Interviewer: Which surface does this binder cover? The target is an archaeal single-stranded DNA binding protein with an Ssb-like OB fold, and the design is a 91-residue minibinder.

Target sequence: MNSSELKPRTAIPEIVLEIVSKAEPRKFATDKGSGKVCSCAGKDEAGEVSLSLWNEQCDQFNEGDVVKITDGWCTEYNGQLQVSTGRNGKIEKV

Starting binder: DNNFMALDKPPKLSKQFKKEITNILKDAGASDKVIKRTLRLLAKAAGSAGSEKKFVRAYKKLSKYLEKQLPDAPDAVEDVLRNFILFMAAQ

Designer: It covers strands bearing the target's aromatic Phe28, Trp54, Trp73 and Tyr77, along with charged residues including Arg9, Asp31, Lys32 and Arg87. Binder helix 4 lies across the aromatics, while helix 1, helix 3 and the N-terminal loop add further contacts. All structures and outcomes here are computed predictions, untested by experiment.

Interviewer: Should the binder mutation Leu7His be avoided?

Designer: Not necessarily; it is predicted to be neutral. Leucine in the N-terminal loop only grazes the target's Arg26, whereas histidine hydrogen-bonds to it. That bond may do little more than replace one with water. Leu7 stays.

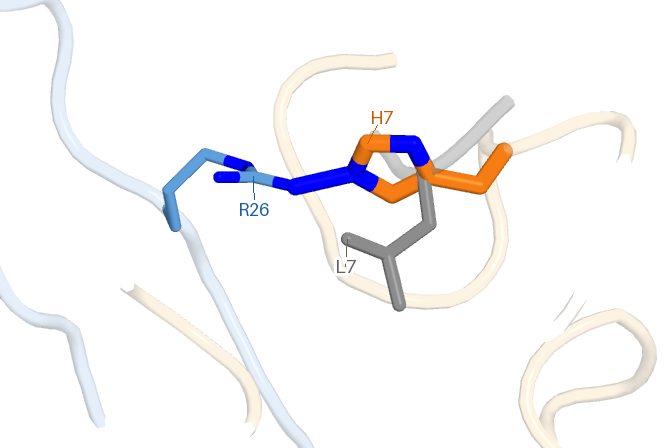
Leu7His beside target Arg26, with the old side chain gray, the new one orange and the target blue. Dashes in these pictures mark polar contacts in a single prediction; only those that persist from model to model count as bonds in the text.

Interviewer: Is the Phe55Asn variant a stronger binder than the running best?

Designer: No, it is modelled as equivalent. Phenylalanine in helix 3 brushes target Ala29, and asparagine has no lasting contact. Elsewhere, binder Gln16 gains a hydrogen bond to the target and Glu20 loses one, among shifts that may balance out. Phe55 stays.

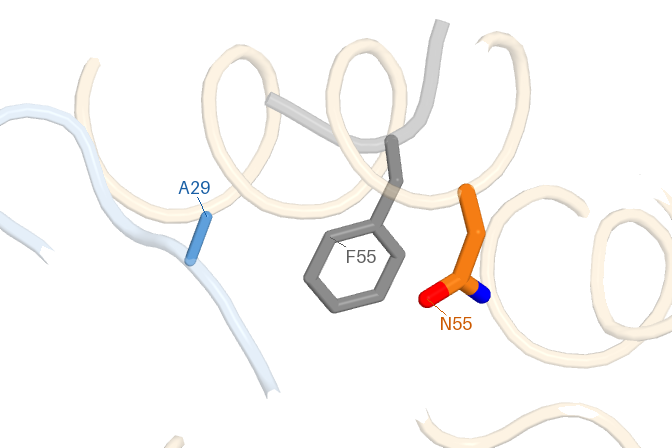
Phe55Asn shown with target Ala29.

Interviewer: Would Leu86Met hurt how this binder sticks to the target?

Designer: Yes, it is predicted to hurt. Leucine in helix 4 rests against target Trp54, and methionine also reaches Tyr77. However, binder Glu20 loses its hydrogen bonds to target Thr75 and Tyr77. The more flexible side chain may unsettle this patch, so Leu86 remains.

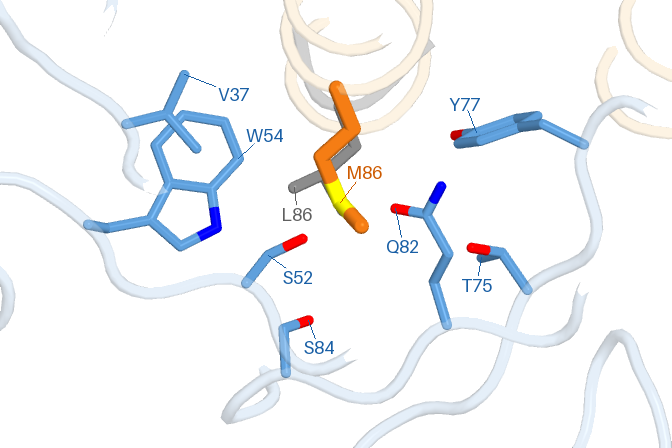
Leu86Met among target residues including Trp54, Thr75 and Tyr77.

Interviewer: Summarise the binding consequence of Asp1Ser.

Designer: Enhanced binding is predicted. Aspartate at the binder's tip has no steady partner, while serine lightly touches target Lys27, and binder Asn2 gains a backbone-to-backbone hydrogen bond with that lysine. A small, neutral residue may help the loop settle along the strand. This becomes the running best.

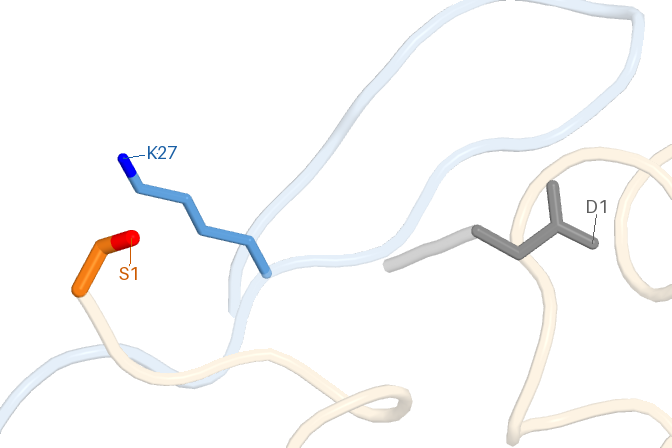
Asp1Ser near target Lys27, with the old binder laid onto the new pose.

Interviewer: Would Ala6Met with Glu78Asp tighten or loosen the grip?

Designer: Loosen it, by prediction. Loop position 6 has no stable target contact either way, and both acids at 78, in helix 4, lie against target Arg87. A backbone hydrogen bond between binder Phe4 and target Lys27 disappears. Neither mutation can be blamed separately, and neither is kept.

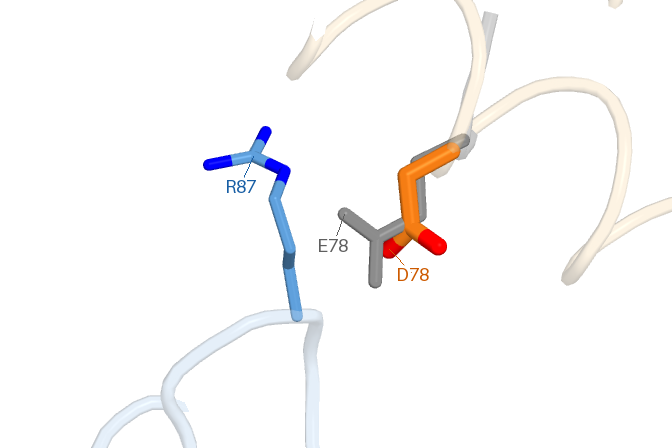
Glu78Asp beside target Arg87.

Interviewer: Is Ser1Asp with Asn83Ile predicted to improve on the running best?

Designer: No, it is a predicted step backward. Asp1 forms a salt bridge with target Lys27. In helix 4, isoleucine leans on target Trp73 but gives up Asn83's hydrogen bonds to Trp73 and Tyr77. Losing those bonds, undoing the earlier serine, or both could be responsible. Both mutations are dropped.

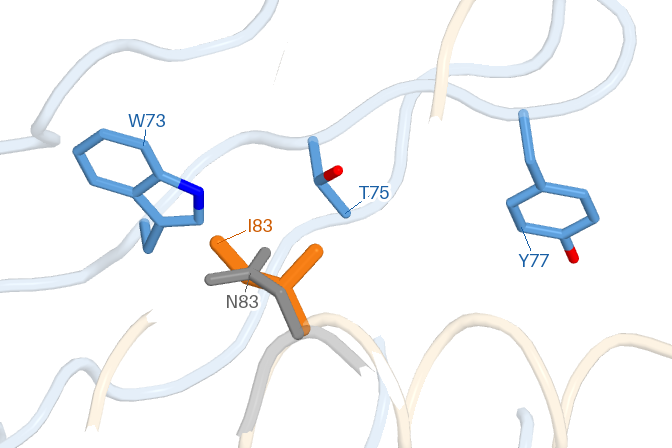
Asn83Ile with target Trp73, Thr75 and Tyr77.

Interviewer: Should Phe87Ala be avoided?

Designer: Yes, predicted binding drops. The helix 4 phenylalanine sits against target Tyr77, which alanine can scarcely reach, and binder Glu20 loses its hydrogen bond to that tyrosine. Removing the ring probably leaves this aromatic surface poorly covered. Phe87 stays.

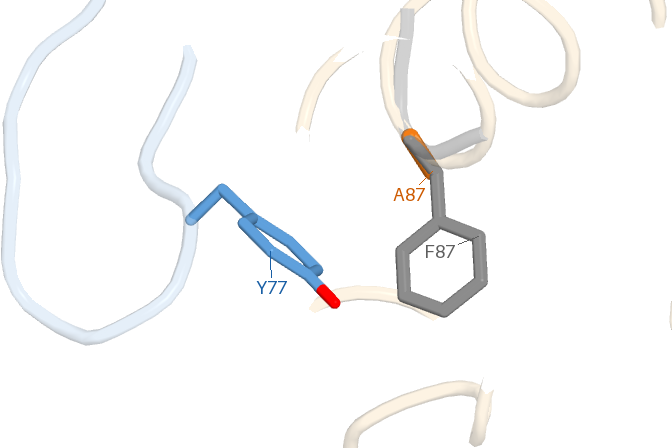
Phe87Ala next to target Tyr77.

Interviewer: Does Asp8Glu with Ser63Asp make a stronger binder than the running best?

Designer: Yes, far stronger in the prediction. Loop position 8 has no steady target contact before or after. In helix 3, Ser63 only skims target Asp31, whereas aspartate forms a salt bridge with target Lys32, despite Asp31's like charge nearby. Helix 1 also rearranges its contacts, with binder Gln16 meeting target Asn78. The bridge is a plausible cause, though the pair doesn't isolate it. Both mutations join Ser1 in the running best.

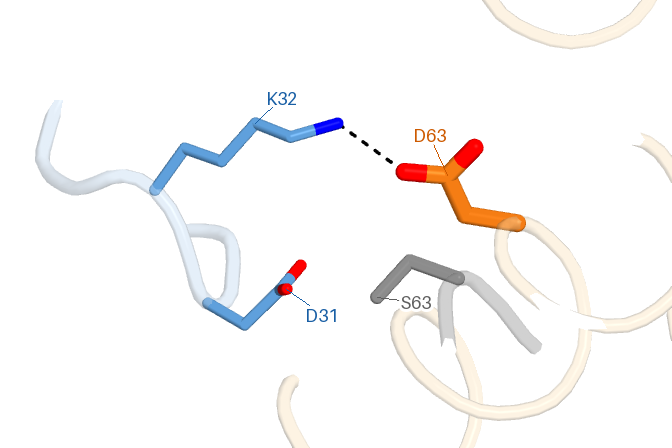
Ser63Asp with target Asp31 and Lys32.

Interviewer: Would Pro74Ala hurt how the binder sticks?

Designer: No, no real effect is expected. Proline and alanine both touch target Arg87 from helix 4, suggesting that this contact doesn't need proline's rigid ring. The running best keeps Pro74.

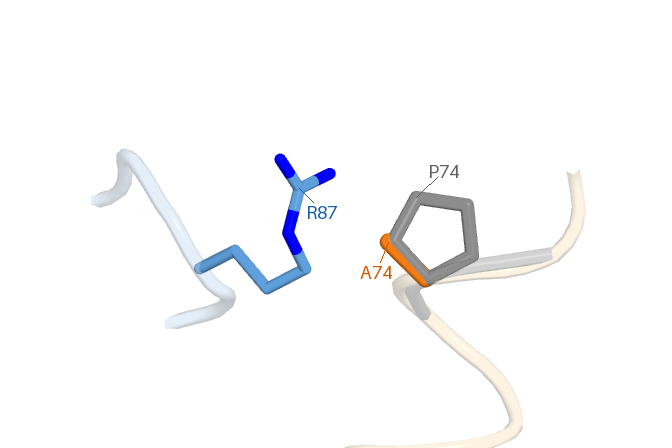
Pro74Ala beside target Arg87.

Interviewer: Summarise what Leu86Phe does to binding.

Designer: Binding is computed to be essentially unaltered. Leucine contacts target Trp54 and Tyr77. Phenylalanine keeps Tyr77 and reaches the target's Val37, Ser39, Ser52 and Gln82, but loses Trp54 and a backbone hydrogen bond to Tyr77. The broader ring seems to make an even trade, and Leu86 stays.

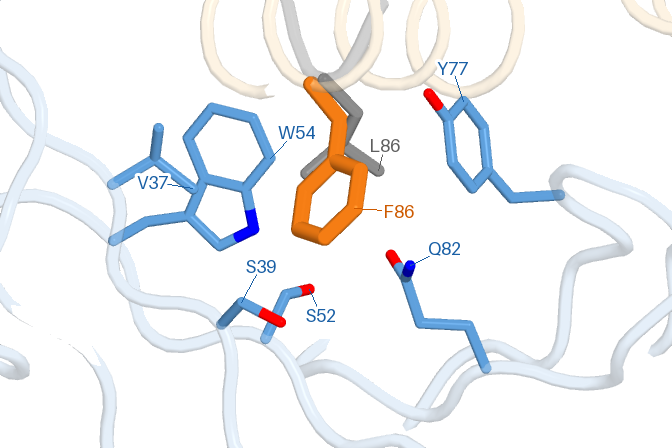
Leu86Phe among target Val37, Ser39, Ser52, Trp54, Tyr77 and Gln82.

Interviewer: Would Arg82Asn tighten or loosen the grip?

Designer: Neither, according to the model. The helix 4 arginine lies against target Trp54 and hydrogen-bonds to the target's Ser84 and Thr85 backbone. The shorter asparagine retains only the tryptophan contact. The contacts don't explain why that costs so little. Arg82 remains.

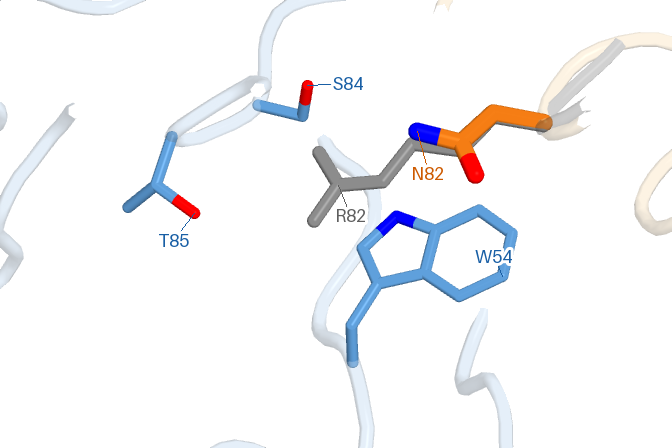
Arg82Asn with target Trp54, Ser84 and Thr85.

Interviewer: Is Asn83Asp with Ala90Glu an improvement on the running best?

Designer: No, a large step backward is predicted. In helix 4, position 83 exchanges its hydrogen bond to target Thr75 for a backbone bond to Tyr77. Ala90 hardly meets the target, while glutamate hydrogen-bonds to target Ser39 and Gln82. Drawing the new charges out of water without a positive partner may cost more than those bonds repay, though either mutation could dominate. Neither is kept.

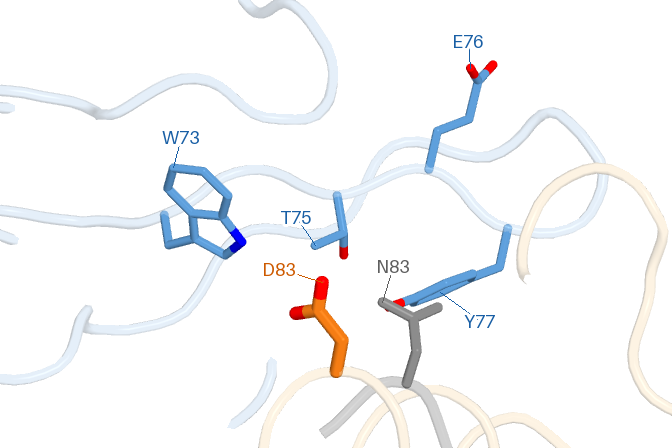
Asn83Asp with target Trp73, Thr75, Glu76 and Tyr77.

Interviewer: Should Glu20Asp combined with Asp63Ser be avoided?

Designer: Yes, predicted binding falls sharply. Glu20 in helix 1 lies along target Glu76 and Tyr77 and hydrogen-bonds to the backbone of target Asn78 and Gly79. The shorter aspartate pairs with target Arg9 instead. Meanwhile, Ser63 gives up the salt bridge to target Lys32. Either loss could matter, and both mutations are discarded.

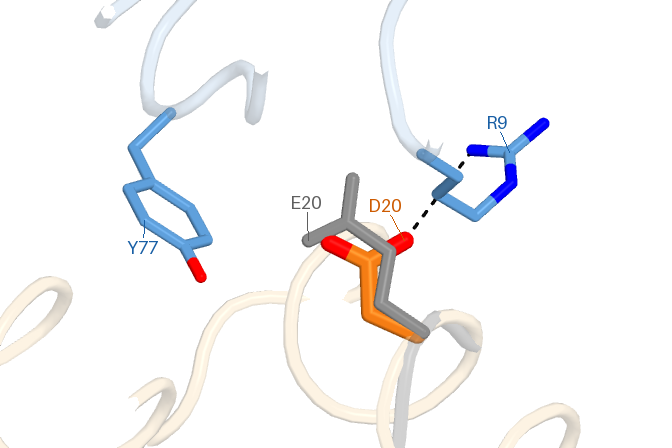
Glu20Asp with target Arg9 and Tyr77, the old binder laid onto the new pose.

Interviewer: Is Glu78Leu a stronger binder than the running best?

Designer: No, it is predicted to be far weaker. Glutamate rests against target Arg87, where an acid plausibly suits the positive charge better than a hydrocarbon does. The leucine variant cannot be placed reliably on the target, so its contacts are unknown and that explanation is tentative. Glu78 stays.

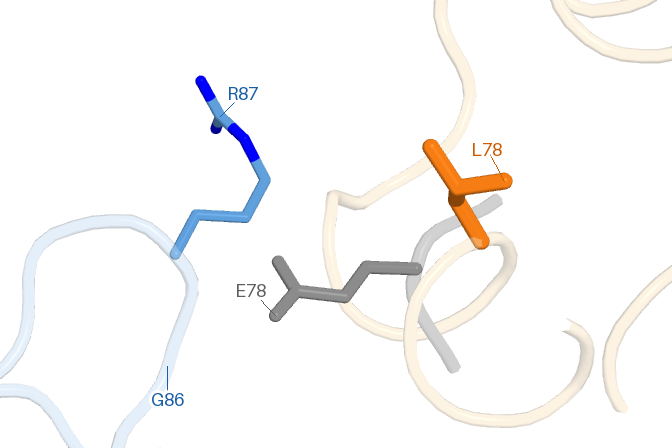
Glu78Leu near target Gly86 and Arg87, with the variant laid onto the earlier design's pose.

Interviewer: Would Glu52Phe hurt the binder's hold?

Designer: No, the model suggests no real effect. Both side chains touch target Ala29 from helix 3, while binder Val56 loses its contact with that alanine. So small a partner probably offers an aromatic ring little extra surface. Glu52 is retained.

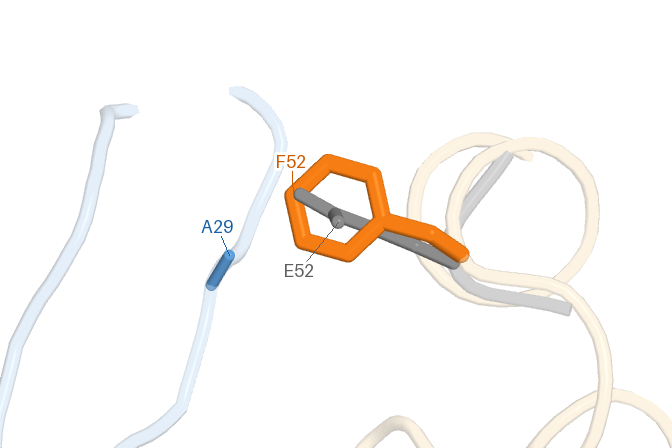
Glu52Phe beside target Ala29.

Interviewer: Summarise the consequence of Gln16Arg with Glu20Asp.

Designer: Predicted binding is about the same. In helix 1, arginine extends glutamine's contact with target Asn78 to Gly79. Asp20 keeps the hydrogen bond to the target's Asn78 backbone but loses the one to Gly79. This hints that removing binder Asp63 drove the earlier fall with Glu20Asp, although arginine may be compensating here. Neither mutation is carried forward.

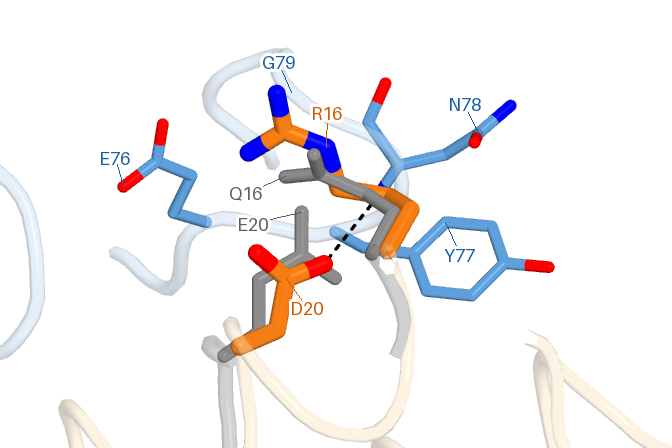
Gln16Arg and Glu20Asp with target Glu76, Tyr77, Asn78 and Gly79.

Interviewer: Would Glu78Asp with Val80Ile tighten or loosen the grip?

Designer: Neither is expected. Aspartate forms a salt bridge with target Arg87, which glutamate lies against, while binder Asp75 loses its own bridge to that arginine. Position 80, also in helix 4, has no steady target contact either way. One acid may simply take over from another. The running best is unchanged.

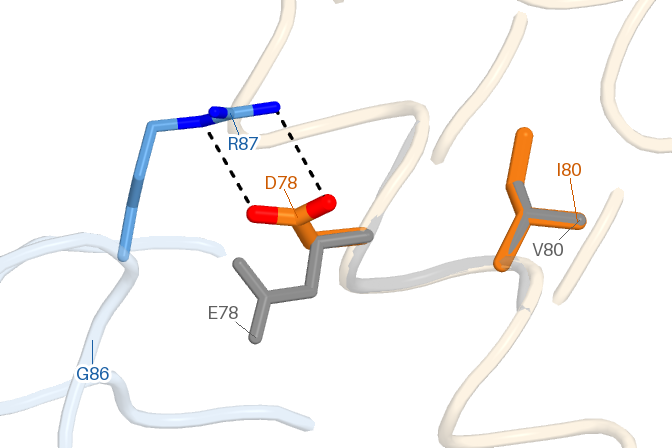
Glu78Asp and Val80Ile with target Gly86 and Arg87.

Interviewer: Is Glu52Ala predicted to be an improvement?

Designer: No, it is modelled as roughly equal. Position 52 and binder Val56 both lose contact with target Ala29, while binder Met5 picks it up. Together with the phenylalanine trial, this suggests the side chain at 52 matters little. Glu52 stays.

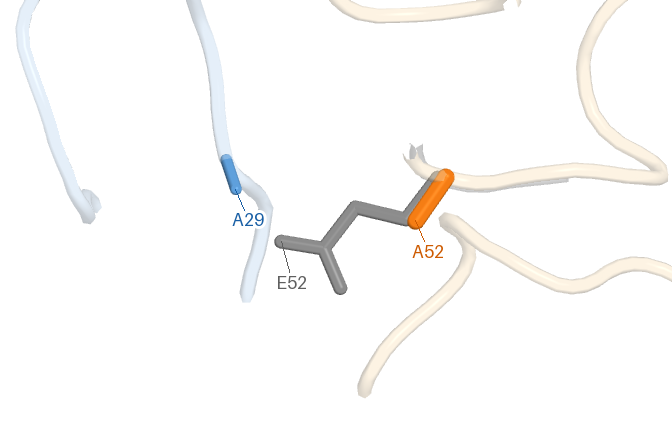
Glu52Ala shown with target Ala29.

Interviewer: Should Asn23Leu be avoided?

Designer: Not necessarily; the prediction is neutral. Either residue lies against target Arg9 from helix 1, though with leucine, binder Asp27 no longer nestles against that arginine. The contact at 23 apparently doesn't require an amide. Asn23 is kept.

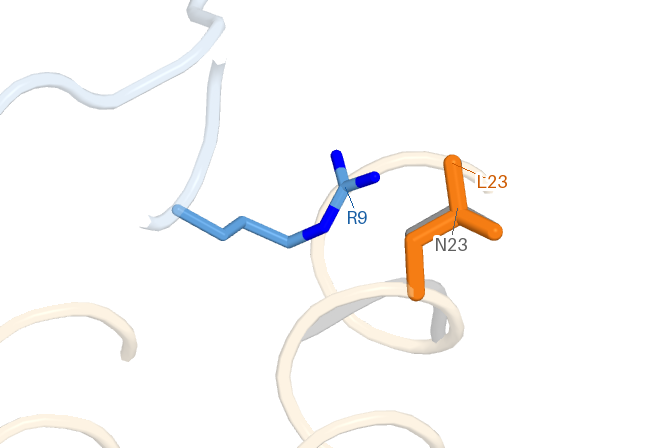
Asn23Leu beside target Arg9.

Interviewer: Which design is best overall?

Designer: The one carrying Asp1Ser, Asp8Glu and Ser63Asp. It is predicted to bind far better than the start, and its interface is modelled with confidence.

Final binder: SNNFMALEKPPKLSKQFKKEITNILKDAGASDKVIKRTLRLLAKAAGSAGSEKKFVRAYKKLDKYLEKQLPDAPDAVEDVLRNFILFMAAQ

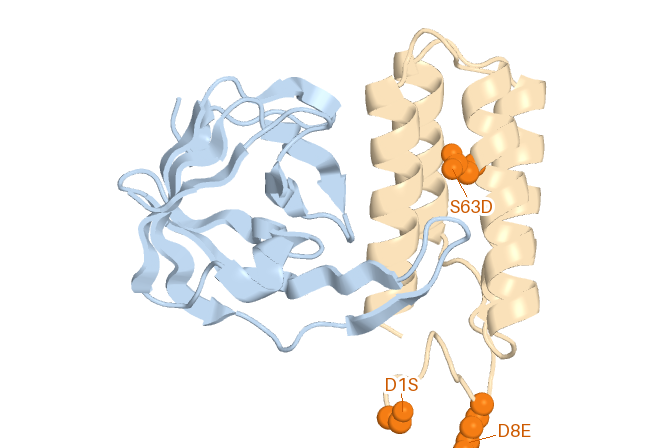
The final complex, with the target pale blue, the binder pale orange and side chains that differ from the start as orange spheres.

Interviewer: What does this target want from a binder?

Designer: The predictions favor a hydrophobic centre with well-placed acids around it. Binder Phe4, Ile85 and Leu86 cover the target's Phe28, Trp54 and Tyr77. Leucine or phenylalanine suits binder position 86, where methionine fares worse, and phenylalanine is preferred to alanine at 87. Asn83 is the safer choice, although its replacements appear only in paired mutations.

Around that centre, the predictions favor binder Asp63 facing target Lys32, with the caveat that its gain comes alongside Glu8, and an acid at 78 facing target Arg87. Glutamate is safer there, since aspartate is neutral in one pairing and worse in another. Binder Glu20 supplies hydrogen bonds to the target's backbone, and serine is preferred to aspartate at position 1.

Binder positions 7, 23, 52, 55, 74 and 82 tolerate the substitutions tried, so an added contact need not mean a gain. Above all, the predictions argue against leucine at 78, adding acids at 83 and 90 together, and giving up Asp63 while shortening Glu20.